Designing a minibinder against a bacterial tail fiber protein

The target is a bacterial tail fiber protein, or possibly one domain of it: MELTRIYRGMENGAEAIEENFDSLEKLLNKLSETNILNVGKKVWSGAWYMGENQSINPSLPLDQCLSGWLFLYQPYNTSTSLGDNWDLNYVFVPKTHIVEFGGRAVVHHLETLNGAKYNKYIYISNTQILGHKNNNTASKTFVLTRVYAI

The starting design is a minibinder of 92 residues: SKLRLYFDGDDELSDGERAEGDAKLLRRMLRIIEKALNIPDPALIFELLLGMFDEPQVRSYLKQYIAVAKSNLSDAEKKQRIRAIRAQMAQL

Modelled complex:
Amino acid sequence: MELTRIYRGMENGAEAIEENFDSLEKLLNKLSETNILNVGKKVWSGAWYMGENQSINPSLPLDQCLSGWLFLYQPYNTSTSLGDNWDLNYVFVPKTHIVEFGGRAVVHHLETLNGAKYNKYIYISNTQILGHKNNNTASKTFVLTRVYAI
Amino acid sequence: SKLRLYFDGDDELSDGERAEGDAKLLRRMLRIIEKALNIPDPALIFELLLGMFDEPQVRSYLKQYIAVAKSNLSDAEKKQRIRAIRAQMAQL
């Protein structure tokens, strides 16, 4: 985008300023849709059970996502200290959560191929994902390994 | 206001007409600054505005906006700081 340079004594200066502002507002409208440029961005990785003292600050806040955060949970492999490549559980957190509920927690339901069920209780704020003591027990079978912006 | 944003070359404008033009331009600029808080990289808009104007008071505020936008503050903290600077700029 090219803007007209504004200087003292220029001919039709008021019109040039208004045209420049019109161009900037058009650019702003287009850029307000650029949350799509962050779609699919990995904003955190690790292998955490999300216990009471585990806190994540993703590299992109929830309100900067187009739609929200997408969590990936994987079974924890104690031999590798990594998530296994099976029983992948994707869970979505919409950006509207911040407006409607502030930093309140969500329940994430997780399941293995064989039907075993687990829960994670996760506090979600605009900039932080915080675990809970309820995740210290049987739900330790799964770890959060990735957060994507979508 | 002593702000001299209005650069129309028409020497027939009264002092009141020039002041009204400056106030209108300032209000529109402040609206653009507020709208820029809704995009991922507001510094882009602030840098374009900085390239438009030679007025030192305007440039000083625009440099402050750019510094905040490029900082390591959270988005919420950036918005709070930029709105505070905007409130000061509105007094020009």

The site lies near the target's N-terminus, where a loop containing I6 to E11 leads into a helical stretch. That stretch offers a hydrophobic face, made of I17, F21, L24, L27, L28 and L31, bordered by acidic E18, D22 and E25. The binder meets it with its first two helices and nearby loops. All structures and outcomes here are computed predictions, not laboratory measurements. Each candidate is made from, and compared with, the best design so far, called the reference.

What happens with D8A, in the binder's N-terminal loop? It scores about level with the start, which remains the reference. The aspartate only grazes target G13 and A14, whereas alanine rests against target R8. Binder R4 moves clear of that like-charged arginine, but binder Y6 and F7 lose some packing, so the changes may cancel.

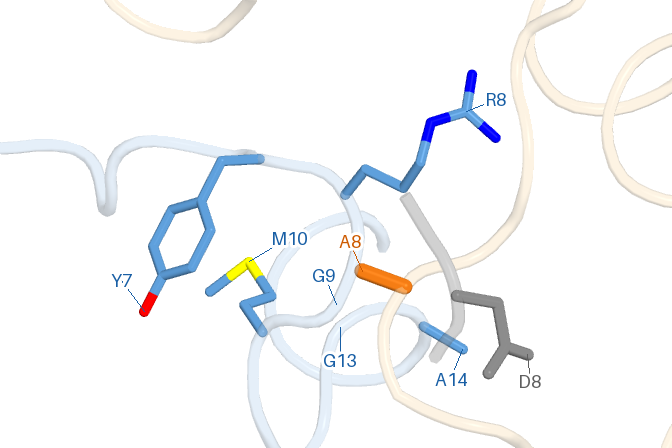
D8A near target R8, G13 and A14, with the old side chain gray, the new one orange and target residues blue. Dashes in these pictures mark polar contacts in a single prediction; the text counts only contacts that most of the models share.

Does D75E, a longer acid in the binder's fourth helix, matter? The prediction hardly moves, and the mutation is set aside. Neither side chain keeps a lasting contact with the target, which probably explains the indifference.

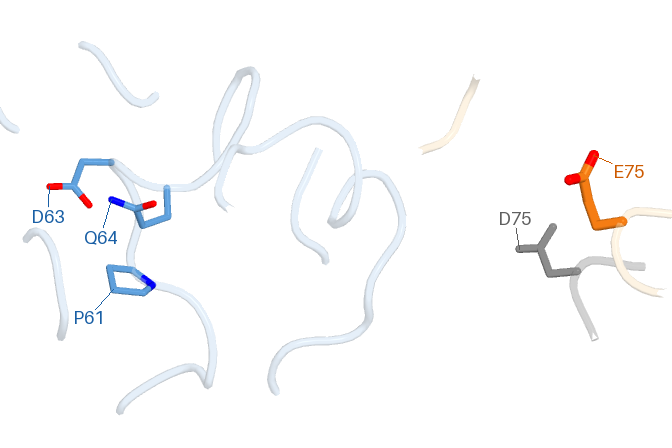
D75E, shown with target P61, D63 and Q64.

How does I39Y fare, in the loop between the binder's first two helices? It is a poorer predicted binder, so isoleucine stays. I39 nestles against target L28, L31 and S32, while the tyrosine candidate cannot be placed reliably on the target. A larger ring with a polar tip may not fit there, though there are no trustworthy new contacts to confirm it.

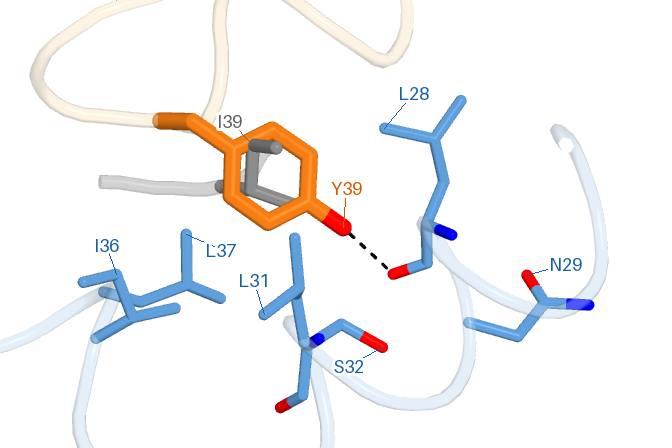
I39Y beside target L28, L31 and S32.

What about K35R, exchanging one positive side chain for another in the binder's first helix? This scores above the start and becomes the reference. Lysine forms a salt bridge with target E25; arginine instead lies against target L28 and hydrogen-bonds to target N29. Its longer reach and broad guanidinium group plausibly let it serve both the hydrophobic face and its polar edge.

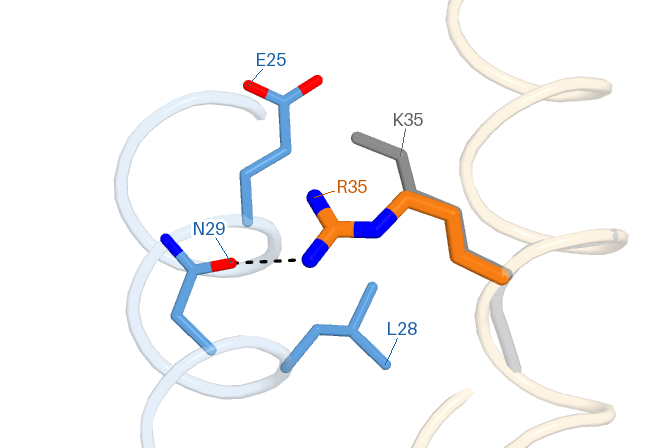
K35R with target E25, L28 and N29, the old binder laid onto the new pose.

What does F7L do in the binder's N-terminal loop? The result is about even, and F7 stays. In the reference, the ring touches target A14, while leucine turns to target I6 and R8. One hydrophobic arrangement seems to substitute for another.

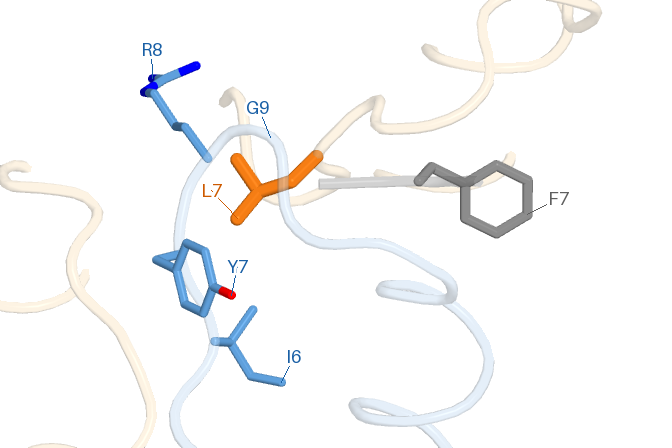
F7L with target I6 to G9, the old binder superposed on the new pose.

Suppose P40H replaces the proline between the binder's first two helices: what follows? The candidate scores much like the reference and is not kept. Both residues merely brush target N35. Salt bridges appear elsewhere, from binder D8 to target R8 and binder R28 to target E18, without an overall gain.

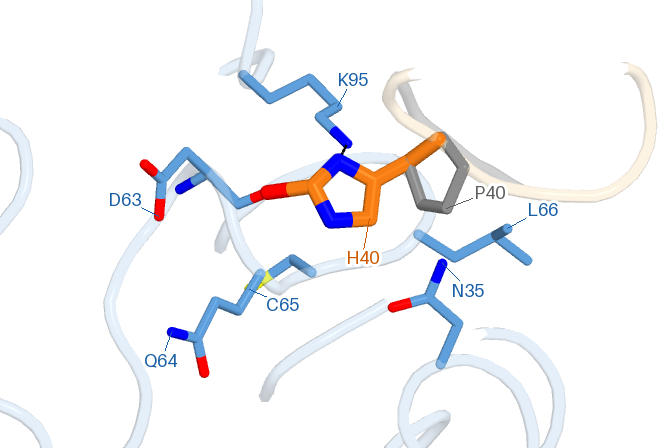
P40H with target N35, D63 and Q64, the old binder laid onto the new pose.

And an acid at the same position, P40D? This is another near tie, so proline remains. Slight contact with target N35 gives way to equally slight contact with target T34. Together, the two mutations suggest a tolerant position at the rim of the interface.

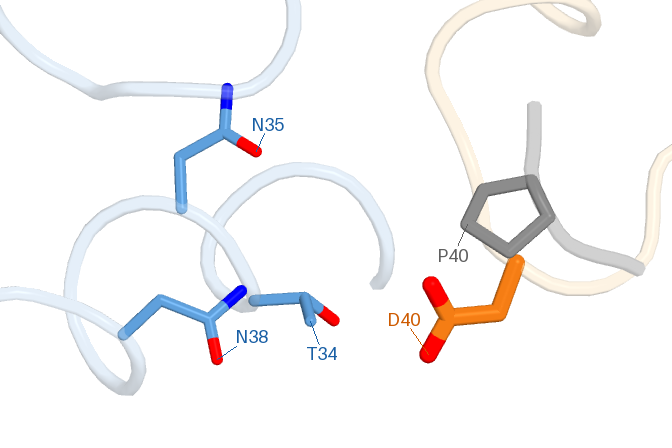
P40D near target T34, N35 and N38.

How does the site respond to M52W, in the binder's second helix? The candidate scores below the reference and is dropped. Methionine fits among target I6, I17, N20 and F21, and its backbone hydrogen-bonds to that of I6. Tryptophan reaches target L3 and L24 but loses that bond and the I17 contact. The pose shifts, and binder L48 and L49 both leave target L24, suggesting that the rigid ring displaces neighbors that flexible methionine accommodates.

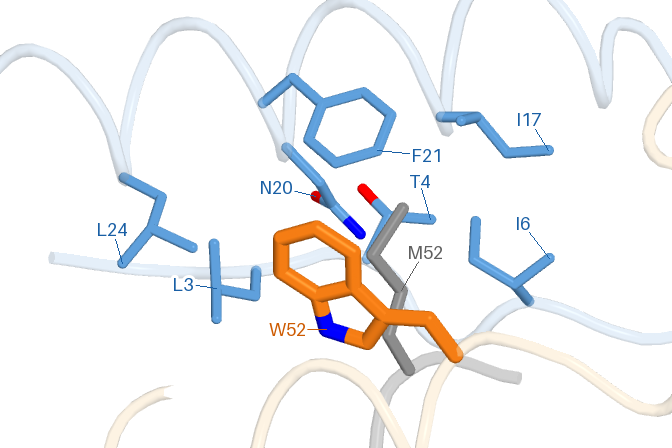
M52W among target L3, I6, I17, N20, F21 and L24.

What comes of L49K, on the same binder helix? It is a far poorer predicted binder, and leucine is retained. L49 sits against target L24, whereas the lysine candidate has no dependable binding arrangement. The likely cause is the cost of burying a charge against a hydrophobic face.

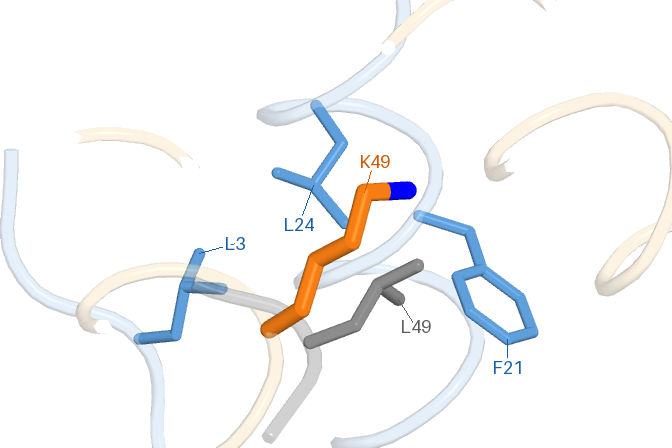
L49K with target L3, F21 and L24, the variant laid onto the earlier design's pose.

Back in the binder's N-terminal loop, what does Y6N bring? It gives a better predicted binder and joins K35R in the reference. Tyrosine lies against target R8, M10 and G13; asparagine makes a backbone-to-backbone hydrogen bond with target G9. Next door, binder F7 gains packing with target I6, M10 and G13. Although some helical contacts lapse, the smaller side chain may let the two loops settle together.

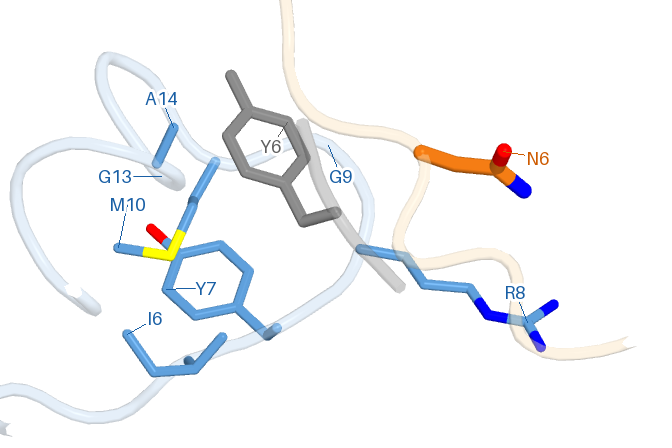
Y6N alongside target R8, G9, M10 and G13.

With binder N6 in place, how does D8A do? It scores about the same as the reference, which keeps D8. Both residues hydrogen-bond through their backbone to that of target M10. Alanine touches target E11 and removes a close pairing of negative charges, but that repulsion apparently costs little.

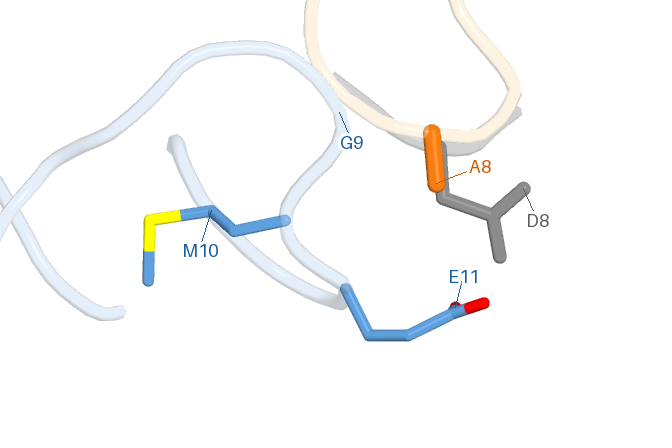
D8A beside target G9, M10 and E11.

What of L5Y, in the same binder loop? It scores below the reference and is left behind. Leucine scarcely reaches the target, while tyrosine presses against target I6, Y7 and R8. Meanwhile, binder D54 loses its backbone hydrogen bond to target I6, and binder M52 trades target L3 for I6. The added packing may come at the expense of a more useful backbone pairing.

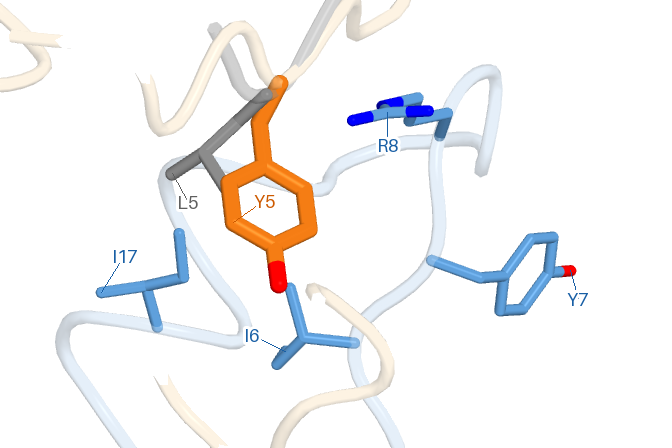
L5Y with target I6, Y7, R8 and I17.

Does M29L, in the binder's first helix, change the outcome? The two designs come out roughly equal, and M29 stays. Either side chain leans on target F21, so a hydrophobic residue of similar size seems sufficient.

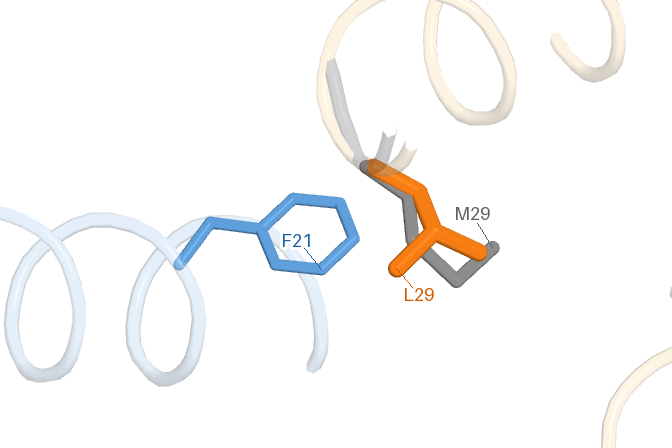
M29L next to target F21.

One binder residue earlier, what is the effect of R28F? This candidate scores far below the reference and is discarded. Arginine both covers target F21 and forms salt bridges with target D22 and E25. Phenylalanine keeps only the F21 contact. Losing those charge pairs probably drives the fall, even though binder R31 picks up target E25; the loss of binder N6's backbone bond to target G9 may contribute.

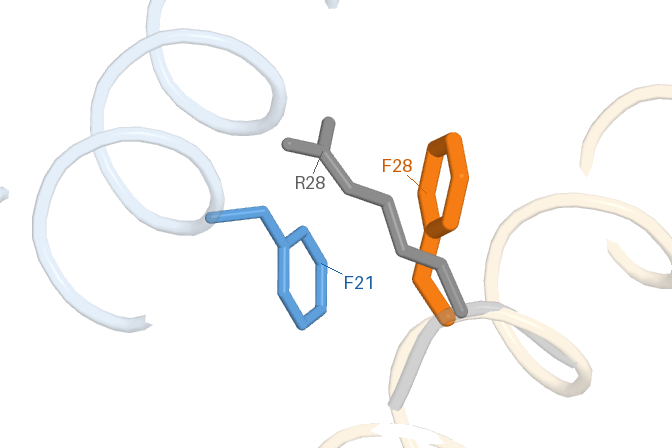
R28F with target F21, the old binder superposed on the new pose.

What happens when G21R adds a side chain earlier in that binder helix? It scores above the reference and is carried forward. Glycine has no persistent target contact, while arginine reaches target A14. Binder L25 also gains A14, binder R28 hydrogen-bonds to the backbone of target E18, and binder M52 meets target I17. No salt bridge appears for the new arginine, so the benefit may come from packing and from a steadier helix than glycine allows.

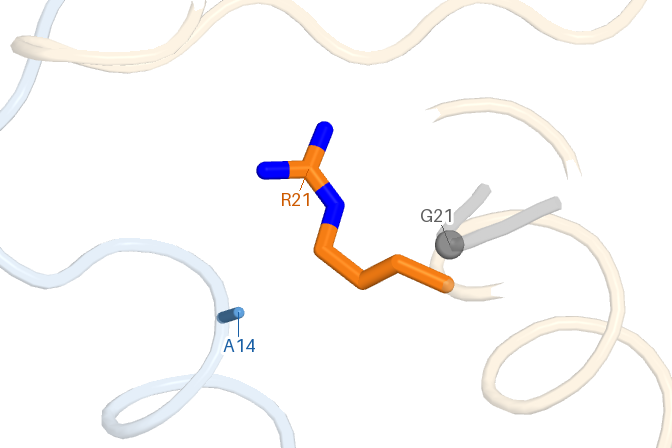
G21R next to target A14.

How about I45V, which trims a carbon from a side chain in the binder's second helix? The prediction is essentially unchanged, and isoleucine stays. I45 touches target L27 and L28, while valine keeps only L28, suggesting that the L27 contact contributes little.

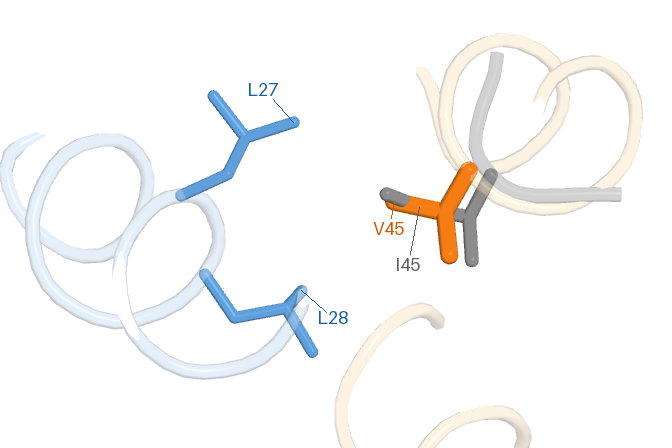
I45V beside target L27 and L28.

The best design overall carries Y6N/G21R/K35R and is a far better predicted binder than the start, with a confidently modelled interface. Its sequence is: SKLRLNFDGDDELSDGERAERDAKLLRRMLRIIERALNIPDPALIFELLLGMFDEPQVRSYLKQYIAVAKSNLSDAEKKQRIRAIRAQMAQL

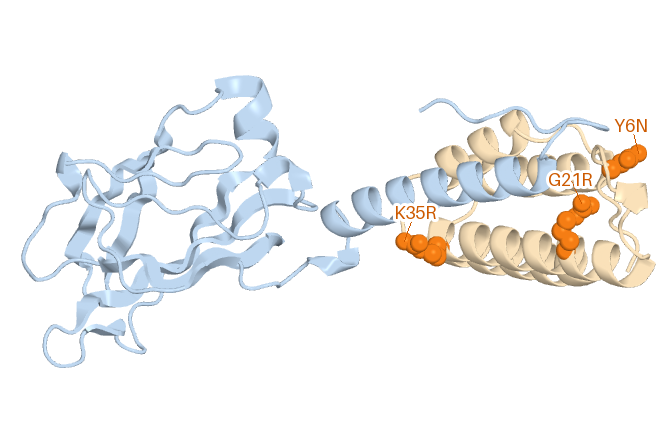
The whole final complex, with the target pale blue, the binder pale orange and the side chains that differ from the start as orange spheres.

What, then, does this target want from a binder? The predictions favor moderately sized hydrophobic side chains along its helical face: binder M29 and I32 on target F21, binder L48 and L49 on target L24, binder I39 and I45 on target L28, and flexible binder M52 between the target's loop and helix. Leucine at binder position 29 and valine at 45 are tolerated, while I32 and L48 are implicated by their contacts alone.

Along the edge of that face, the predictions favor binder arginines: at 28 to pair with target E18, D22 and E25, at 35 to span target L28 and N29, and at 21 to reach target A14. At the target's loop they favor backbone pairing, from binder N6, D8 and D54 to target G9, M10 and I6 respectively, with asparagine preferred to tyrosine at binder position 6 and a hydrophobic residue beside it at 7. They argue against large aromatic rings at binder positions 5, 39 and 52, and most strongly against putting a lysine at 49 or trading the arginine at 28 for an uncharged ring.